User: My target is bacterial 6-carboxy-5,6,7,8-tetrahydropterin synthase, and my binder is a nanobody.

Target sequence: MYELTIKRSFVAKHGLRHYQGGTEPIHEHEWHVWITITGTTLDQSGCLIDFVDLNTWFEQSIADWNGKILNEVPPFDDKTSSPSAENVAKVIYNRLSEVVPNTVVLRQIEVEEEPGCRAAYRGMD

Starting nanobody: QVQLVESGGGLVQAEGSLRLSCLVSGDISFVLLWGWYRQAPGKQREFVARINFNDRTDYADSVRGRFTISKDNSKKTLYLQMGSLQPEDTAVYYCRLLASSDYWGQGTQVTVSS

Predicted complex (target, then binder):
């Protein structure tokens, strides 16, 4: 079983919904994302997956968020859906897991919005 | 609003062929993937085939080599060419579009008689 992790980032604004009686003031973060995949089969070059491809899939998975206010774009434009680090990790996981090839498994998405504060989503094993 | 309408289903004899189509209507600003799923009576919906935004395709093992997914961006249409059909392929086939939201069609029935 091989495992690899890449780190990417994007910039977006957000405010937590249902926080102290309302939505907190919109503020900006650089969101750091760690993407962990696993698999057993290497290609002819000895790679589990091409990192350029993985990066491209990640960038497409957040393309509608980059530079935006998360509260105003799907799925967080629904006022019942709060753009917390936990929920952001889950949405990225669900989107990216659909586009990676079936030769690998998306193991985890980990997100950091404040330095040292990370949330991870691993799906259902 | 985005809507997906499947067509091309029906009754076919074993070893026969069908081509399913999925017409997308509405305003779509980005797409992660297009997909076909199926659900036989009493079973969970299962993956059949997908094509992602960079044209990579993937198939369930049960259909690999028999089914071909394709899309026509100008017609906003997804296709599933199904060959060498067997009774086990009998199911309702659903079109899926994963974009900013997850859209599903209402399904088209495929019945393969022995």

Where do they meet?

Advisor: The site is mostly helical, taking in the target's Trp57, Gln60 and Asp64 on one stretch and Arg95, Glu98 and Val99 on another. All three nanobody CDRs reach it. Numbering is sequential along each chain and follows no antibody scheme. Every structure and statement about binding here comes from computation, with no experimental measurement behind it.

User: What does D58T do in the nanobody's CDR2?

Advisor: Predicted affinity falls. Asp58 hydrogen-bonds to the target's Asn102, whereas the threonine variant cannot be placed reliably. Losing that bond may contribute. The starting design remains the incumbent, meaning the best so far, on which each variant is built.

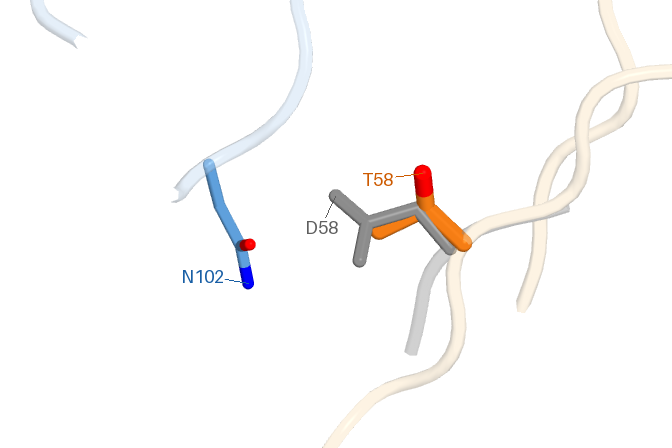
D58T beside target Asn102, with the old side chain gray, the new one orange and target residues blue. Here and below, any dashes link polar atoms that lie close in one sampled model; only those that persist from model to model count as bonds in the text.

User: What about N52V/L98F, in CDR2 and CDR3?

Advisor: The pair brings a large predicted gain and becomes the incumbent. Asn52 only grazes the target's Trp57 and Val99, while Val52 packs against Val99. Phe98 keeps leucine's contact with target Glu98 and adds Arg95. Better nonpolar packing is a plausible cause, though neither change can be credited alone.

Nearby, binder Arg50 gains a salt bridge to target Glu98 and loses its bond to the Val100 backbone. Binder Arg56 gives up a salt bridge with target Asp53, instead bonding to the Val99 backbone and resting on Pro101.

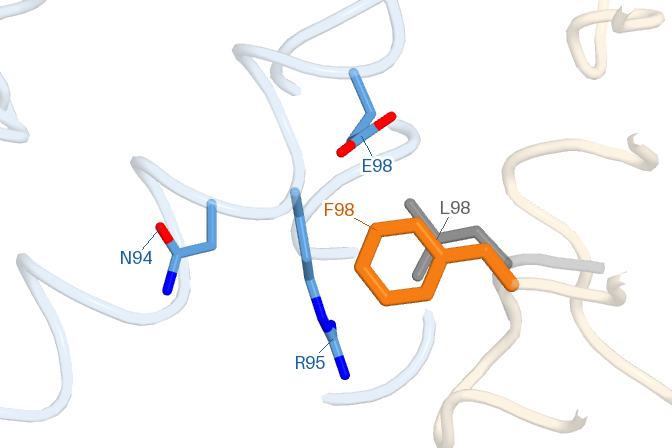
L98F with target Asn94, Arg95 and Glu98.

User: How does R56T compare with that incumbent?

Advisor: It is expected to reduce affinity. Threonine at this CDR2 position appears too short to replace arginine's contacts with target Val99 and Pro101. The salt bridge from binder Arg50 to target Glu98 also disappears.

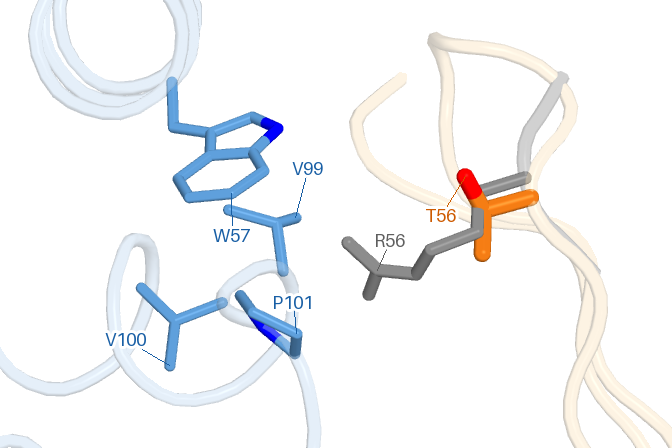
R56T near target Trp57, Val99, Val100 and Pro101.

User: And F30H, in CDR1?

Advisor: It is predicted to be tolerated, with affinity about level. Phe30 lies against the target's Gln60, Ala63 and Asp64, and histidine retains the latter two. Another flat ring seems able to do much the same job, but the incumbent keeps Phe30.

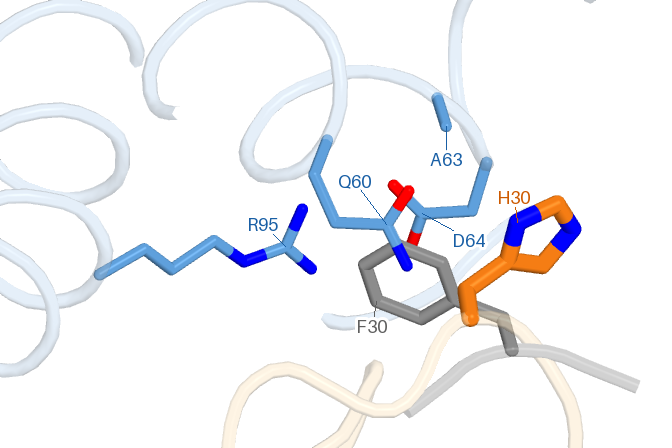
F30H with target Gln60, Ala63, Asp64 and Arg95.

User: What happens with L32W in the same loop?

Advisor: Predicted affinity falls sharply. Leu32 nestles among the target's Gln60, Ser61, Arg95 and Val99, touching both helical stretches. No dependable pose emerges with tryptophan, whose double ring is probably too bulky for that space.

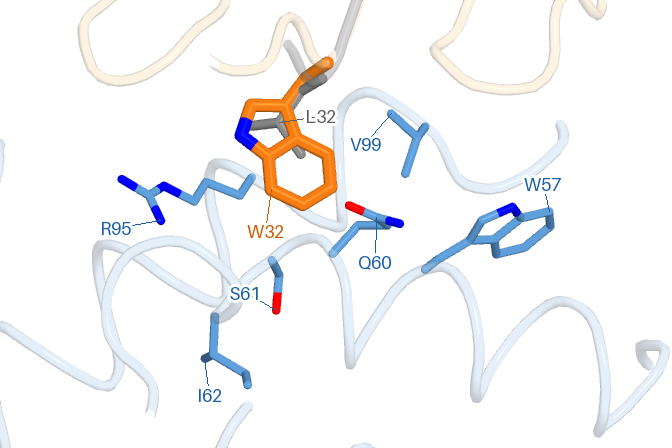
L32W among target Trp57, Gln60, Ser61, Arg95 and Val99.

User: How does S100R fare in CDR3?

Advisor: The result is a predicted loss. Ser100 hydrogen-bonds to target Asp64, touches Pro74 and bonds through its own backbone to Arg95. Arginine still touches Asp64 and Pro74, but makes neither bond and forms no salt bridge in return. Binder Arg50 also trades its bridge with target Glu98 for a bond to the Val100 backbone.

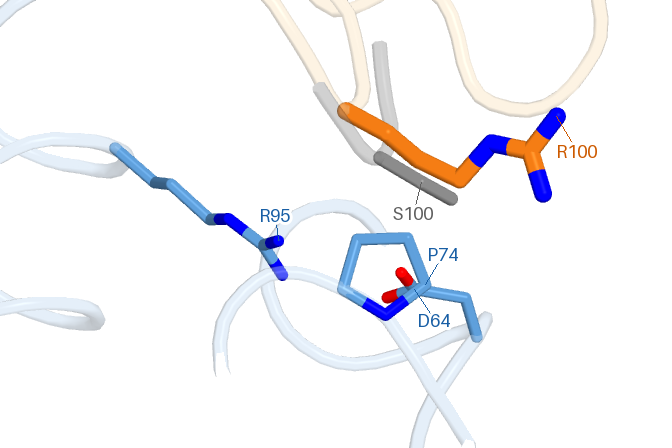
S100R beside target Asp64, Pro74 and Arg95.

User: What does V52W do?

Advisor: It is predicted to be very damaging. Val52 sits against target Val99, and with tryptophan the nanobody has no convincing placement. A compact side chain likely fits this part of CDR2 more easily.

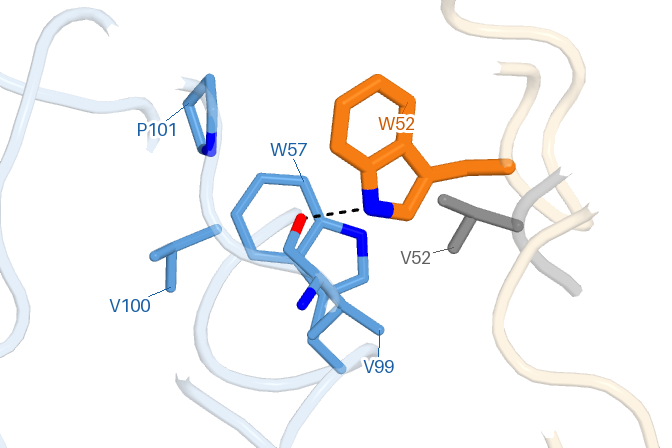
V52W with target Trp57, Val99, Val100 and Pro101.

User: Back in CDR1, what about F30L?

Advisor: Predicted affinity drops. Leucine holds on to target Asp64 but misses Gln60 and Ala63. Binder Leu32 also leaves target Val99, and binder Arg50 loses its bridge to target Glu98. Since histidine is tolerated, ring shape may matter more here than hydrophobicity.

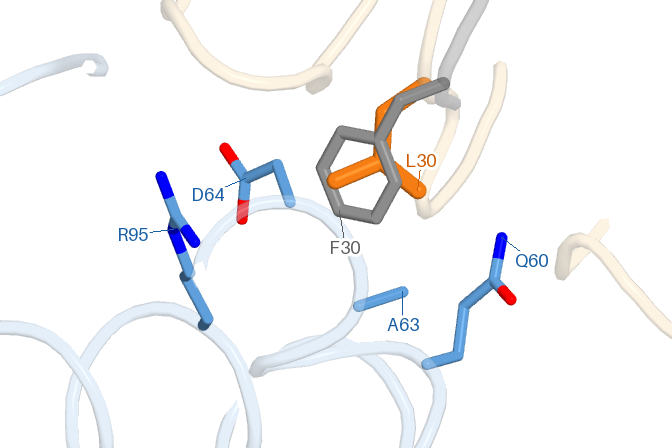
F30L near target Gln60, Ala63, Asp64 and Arg95.

User: And L33Y/R96I, across CDR1 and CDR3?

Advisor: Together they give a large predicted loss. Both original residues engage target Glu98, Leu33 through packing and Arg96 through a salt bridge. Isoleucine cannot supply that charge, but the variant's pose is uncertain and this pair does not separate the two effects.

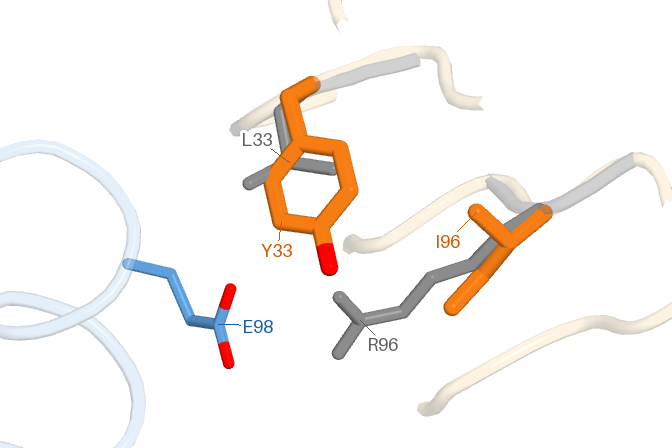
L33Y/R96I by target Glu98, with the variant overlaid on the earlier design's pose.

User: What comes of F30L/L33K?

Advisor: This pair is expected to reduce affinity greatly, and its contacts cannot be modelled reliably. The incumbent's Phe30 covers target Gln60, Ala63 and Asp64, while its Leu33 touches target Glu98. F30L alone costs less, suggesting that lysine adds harm despite the nearby negative charge.

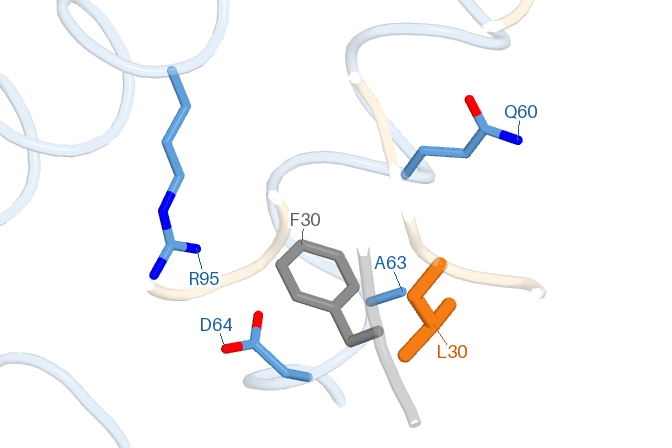
F30L from this pair, with target Gln60, Ala63, Asp64 and Arg95.

User: How about S100Y/S101M in CDR3?

Advisor: Predicted affinity falls. Tyr100 replaces serine's contacts with a bond to the target's Gln60 backbone and packing on Ser61, Asp64 and Arg95. Met101 rests on target Pro74, which Ser101 only skims.

CDR1, however, loses contacts: Phe30 with target Asp64, the Val31 backbone with target Gln60, and Leu32 with target Arg95. The added bulk may gain its contacts at the neighbouring loop's expense.

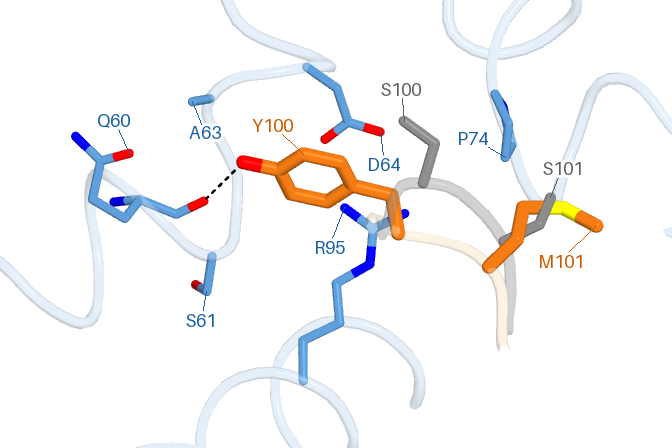
S100Y/S101M among target Gln60, Ser61, Asp64, Pro74 and Arg95.

User: What is the effect of F98Q?

Advisor: It is predicted to be damaging. Glutamine makes a hydrogen bond to the target's Asn94 backbone but gives up phenylalanine's packing against Arg95 and Glu98. Those charged residues also have nonpolar carbon stems, which a broad ring probably covers better.

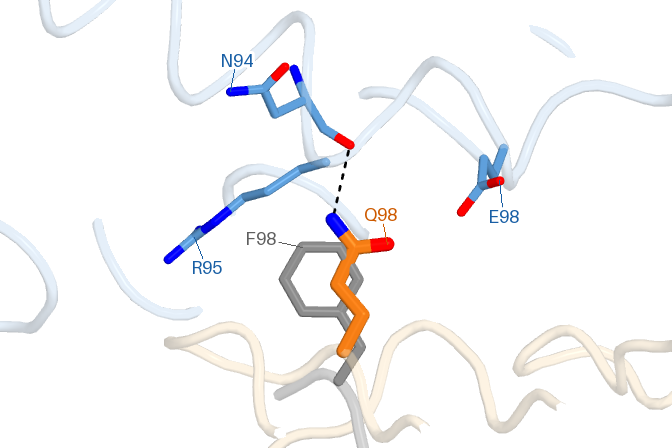
F98Q beside target Asn94, Arg95 and Glu98.

User: And N54W/F98D?

Advisor: The predicted loss is large, and no trustworthy pose emerges. In the incumbent, CDR2's Asn54 brushes target Trp57, and Phe98 covers target Arg95 and Glu98. Aspartate could repel that glutamate and tryptophan could crowd CDR2, but their shares are unknown.

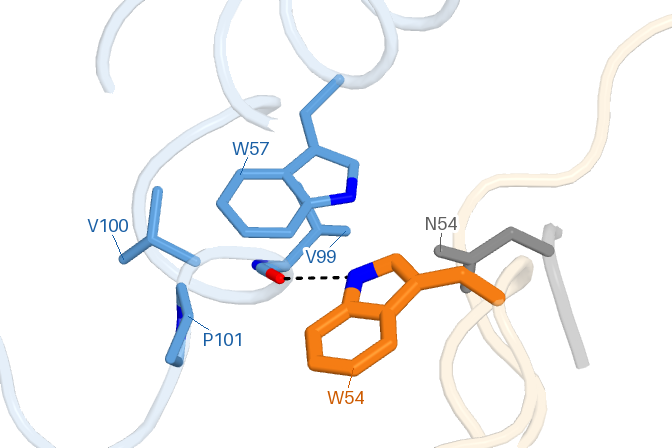
N54W with target Trp57, Val99, Val100 and Pro101.

User: What does S101R do?

Advisor: Predicted affinity rises, making this variant the incumbent. Where serine scarcely reaches target Pro74, arginine packs against it and forms a salt bridge with Asp77. Its length and positive tip appear to extend CDR3's reach without displacing other contacts.

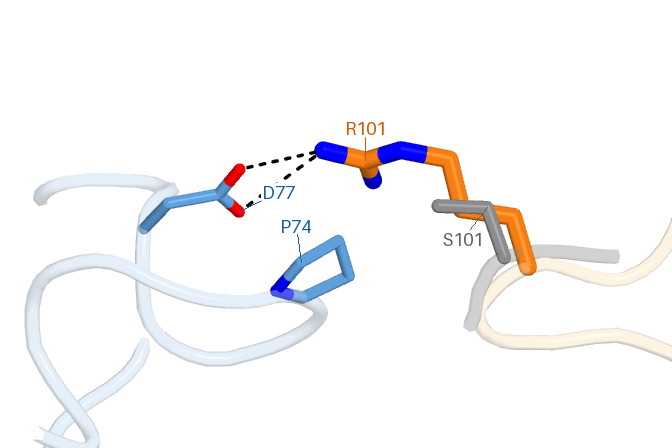
S101R near target Pro74 and Asp77.

User: How does N54A fare?

Advisor: It is expected to reduce affinity. Alanine loses asparagine's faint touch on target Trp57. Further away, the binder's Val31 backbone loses its bond to target Gln60, and binder Leu32 parts from target Gln60 and Val99. The small local difference does not readily explain these wider shifts.

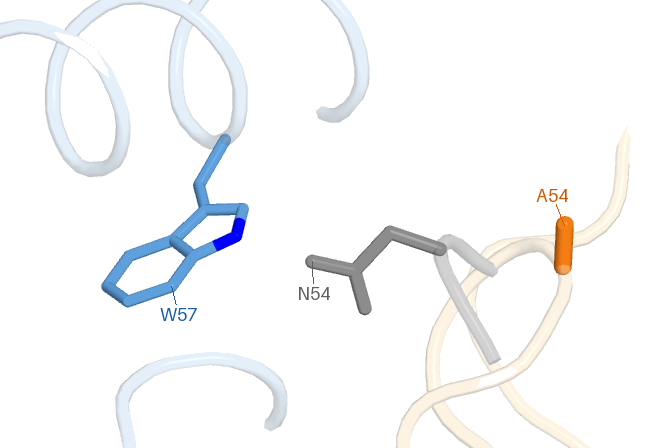
N54A beside target Trp57.

User: What about F30G?

Advisor: It brings a predicted loss. Lacking a side chain, glycine only grazes target Gln60 and leaves Ala63 and Asp64. In CDR3, Phe98 loses a contact with target Asn94, and Ser100 its backbone bond to target Arg95, so the ring may help seat both loops.

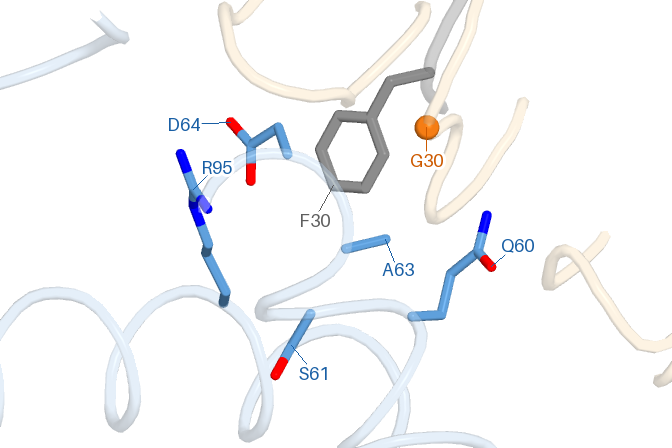
F30G among target Gln60, Ser61, Ala63, Asp64 and Arg95.

User: And V52Q/D58H, both in CDR2?

Advisor: Predicted affinity falls steeply, with the binding arrangement left unresolved. Val52 packs against target Val99, while Asp58 has no stable partner in this incumbent. Polar glutamine may suit that nonpolar contact poorly, though histidine could also contribute.

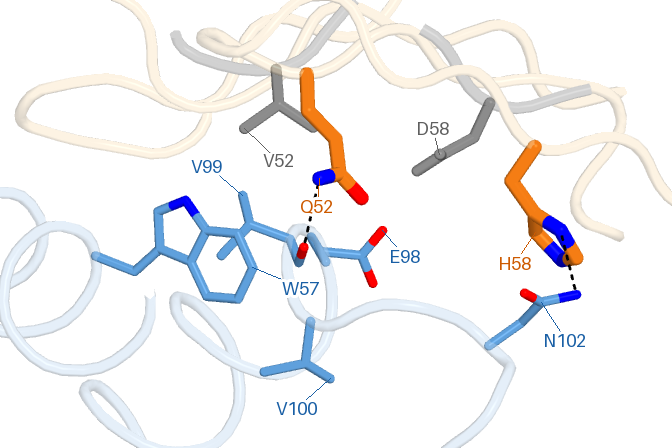
V52Q/D58H with target Trp57, Glu98, Val99, Val100 and Asn102.

User: What happens with R96I alone?

Advisor: It is predicted to be severely damaging. The salt bridge to target Glu98 vanishes, and isoleucine finds no lasting contact. Binder Phe98 loses target Asn94 and Arg95, and binder Phe30 loses target Gln60, although binder Ser100 gains a bond to target Asp64. The bridge seems to anchor the surrounding packing.

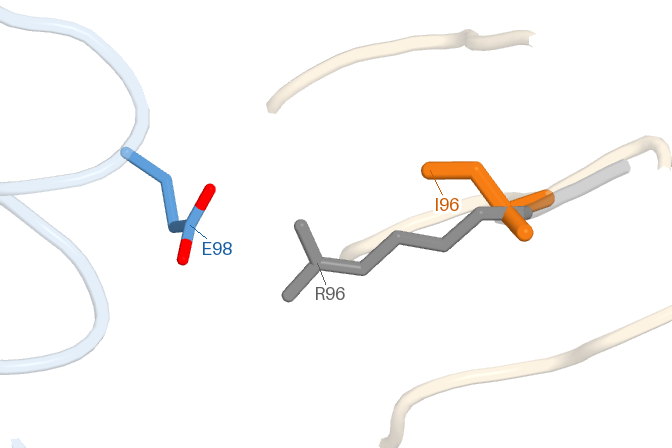
R96I near target Glu98.

User: What does N54D do?

Advisor: It is expected to enhance affinity and is carried forward. Aspartate, much the same size as asparagine, turns a marginal contact with target Trp57 into a hydrogen bond, plausibly because its carboxylate is a better acceptor for the indole NH. Binder Arg56 now also packs against that tryptophan. The predicted gain comes despite binder Arg50 and Arg56 losing bonds to the backbones of target Glu98 and Val100, respectively.

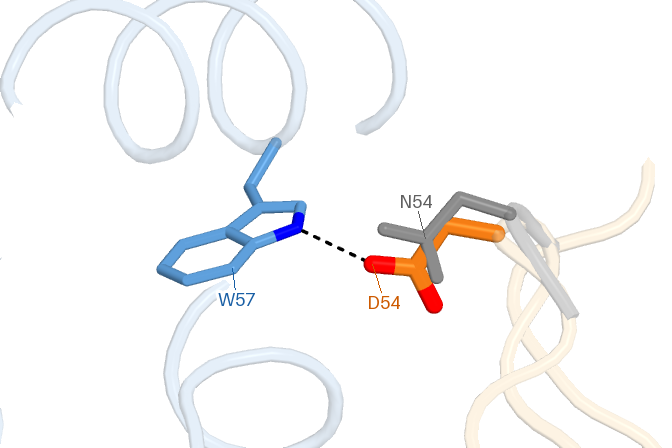
N54D with target Trp57.

User: Which design is best overall?

Advisor: The nanobody carrying N52V/N54D/L98F/S101R, which shows a large predicted gain over the start and has a confidently modelled interface.

Final nanobody: QVQLVESGGGLVQAEGSLRLSCLVSGDISFVLLWGWYRQAPGKQREFVARIVFDDRTDYADSVRGRFTISKDNSKKTLYLQMGSLQPEDTAVYYCRLFASRDYWGQGTQVTVSS

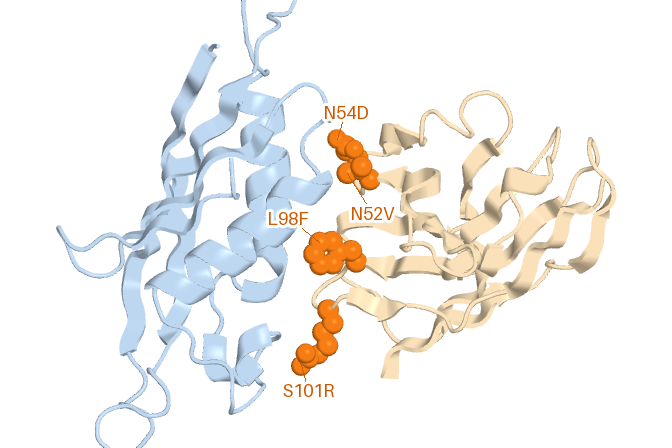
The whole final complex, with the target pale blue, the binder pale orange and side chains that differ from the start as orange spheres.

User: So what does this target want from a binder?

Advisor: The predictions favor positive charges that reach its acidic residues: binder Arg96 and Arg50 at target Glu98, and binder Arg101 at target Asp77.

They also favor well-fitted packing across the helices. On the binder, that means a flat ring at position 30, leucines at 32 and 33, compact Val52 and aromatic Phe98. Binder Phe53 covers target Thr56, Trp57, Gln60 and Val99, though no variant tests it. Hydrogen bonds complete the interface, from binder Asp54 to target Trp57, binder Arg56 to the target's Val99 backbone, and the backbones of binder Val31 and Ser100 to target Gln60 and Arg95.

The predictions argue most strongly against tryptophan at binder position 32 or 52 and against losing Arg96. They also disfavor leucine or glycine at 30, alanine at 54, threonine at 56 or 58, glutamine at 98, bulky side chains at 100 and probably lysine at 33. A new contact has to be weighed against the existing ones it displaces.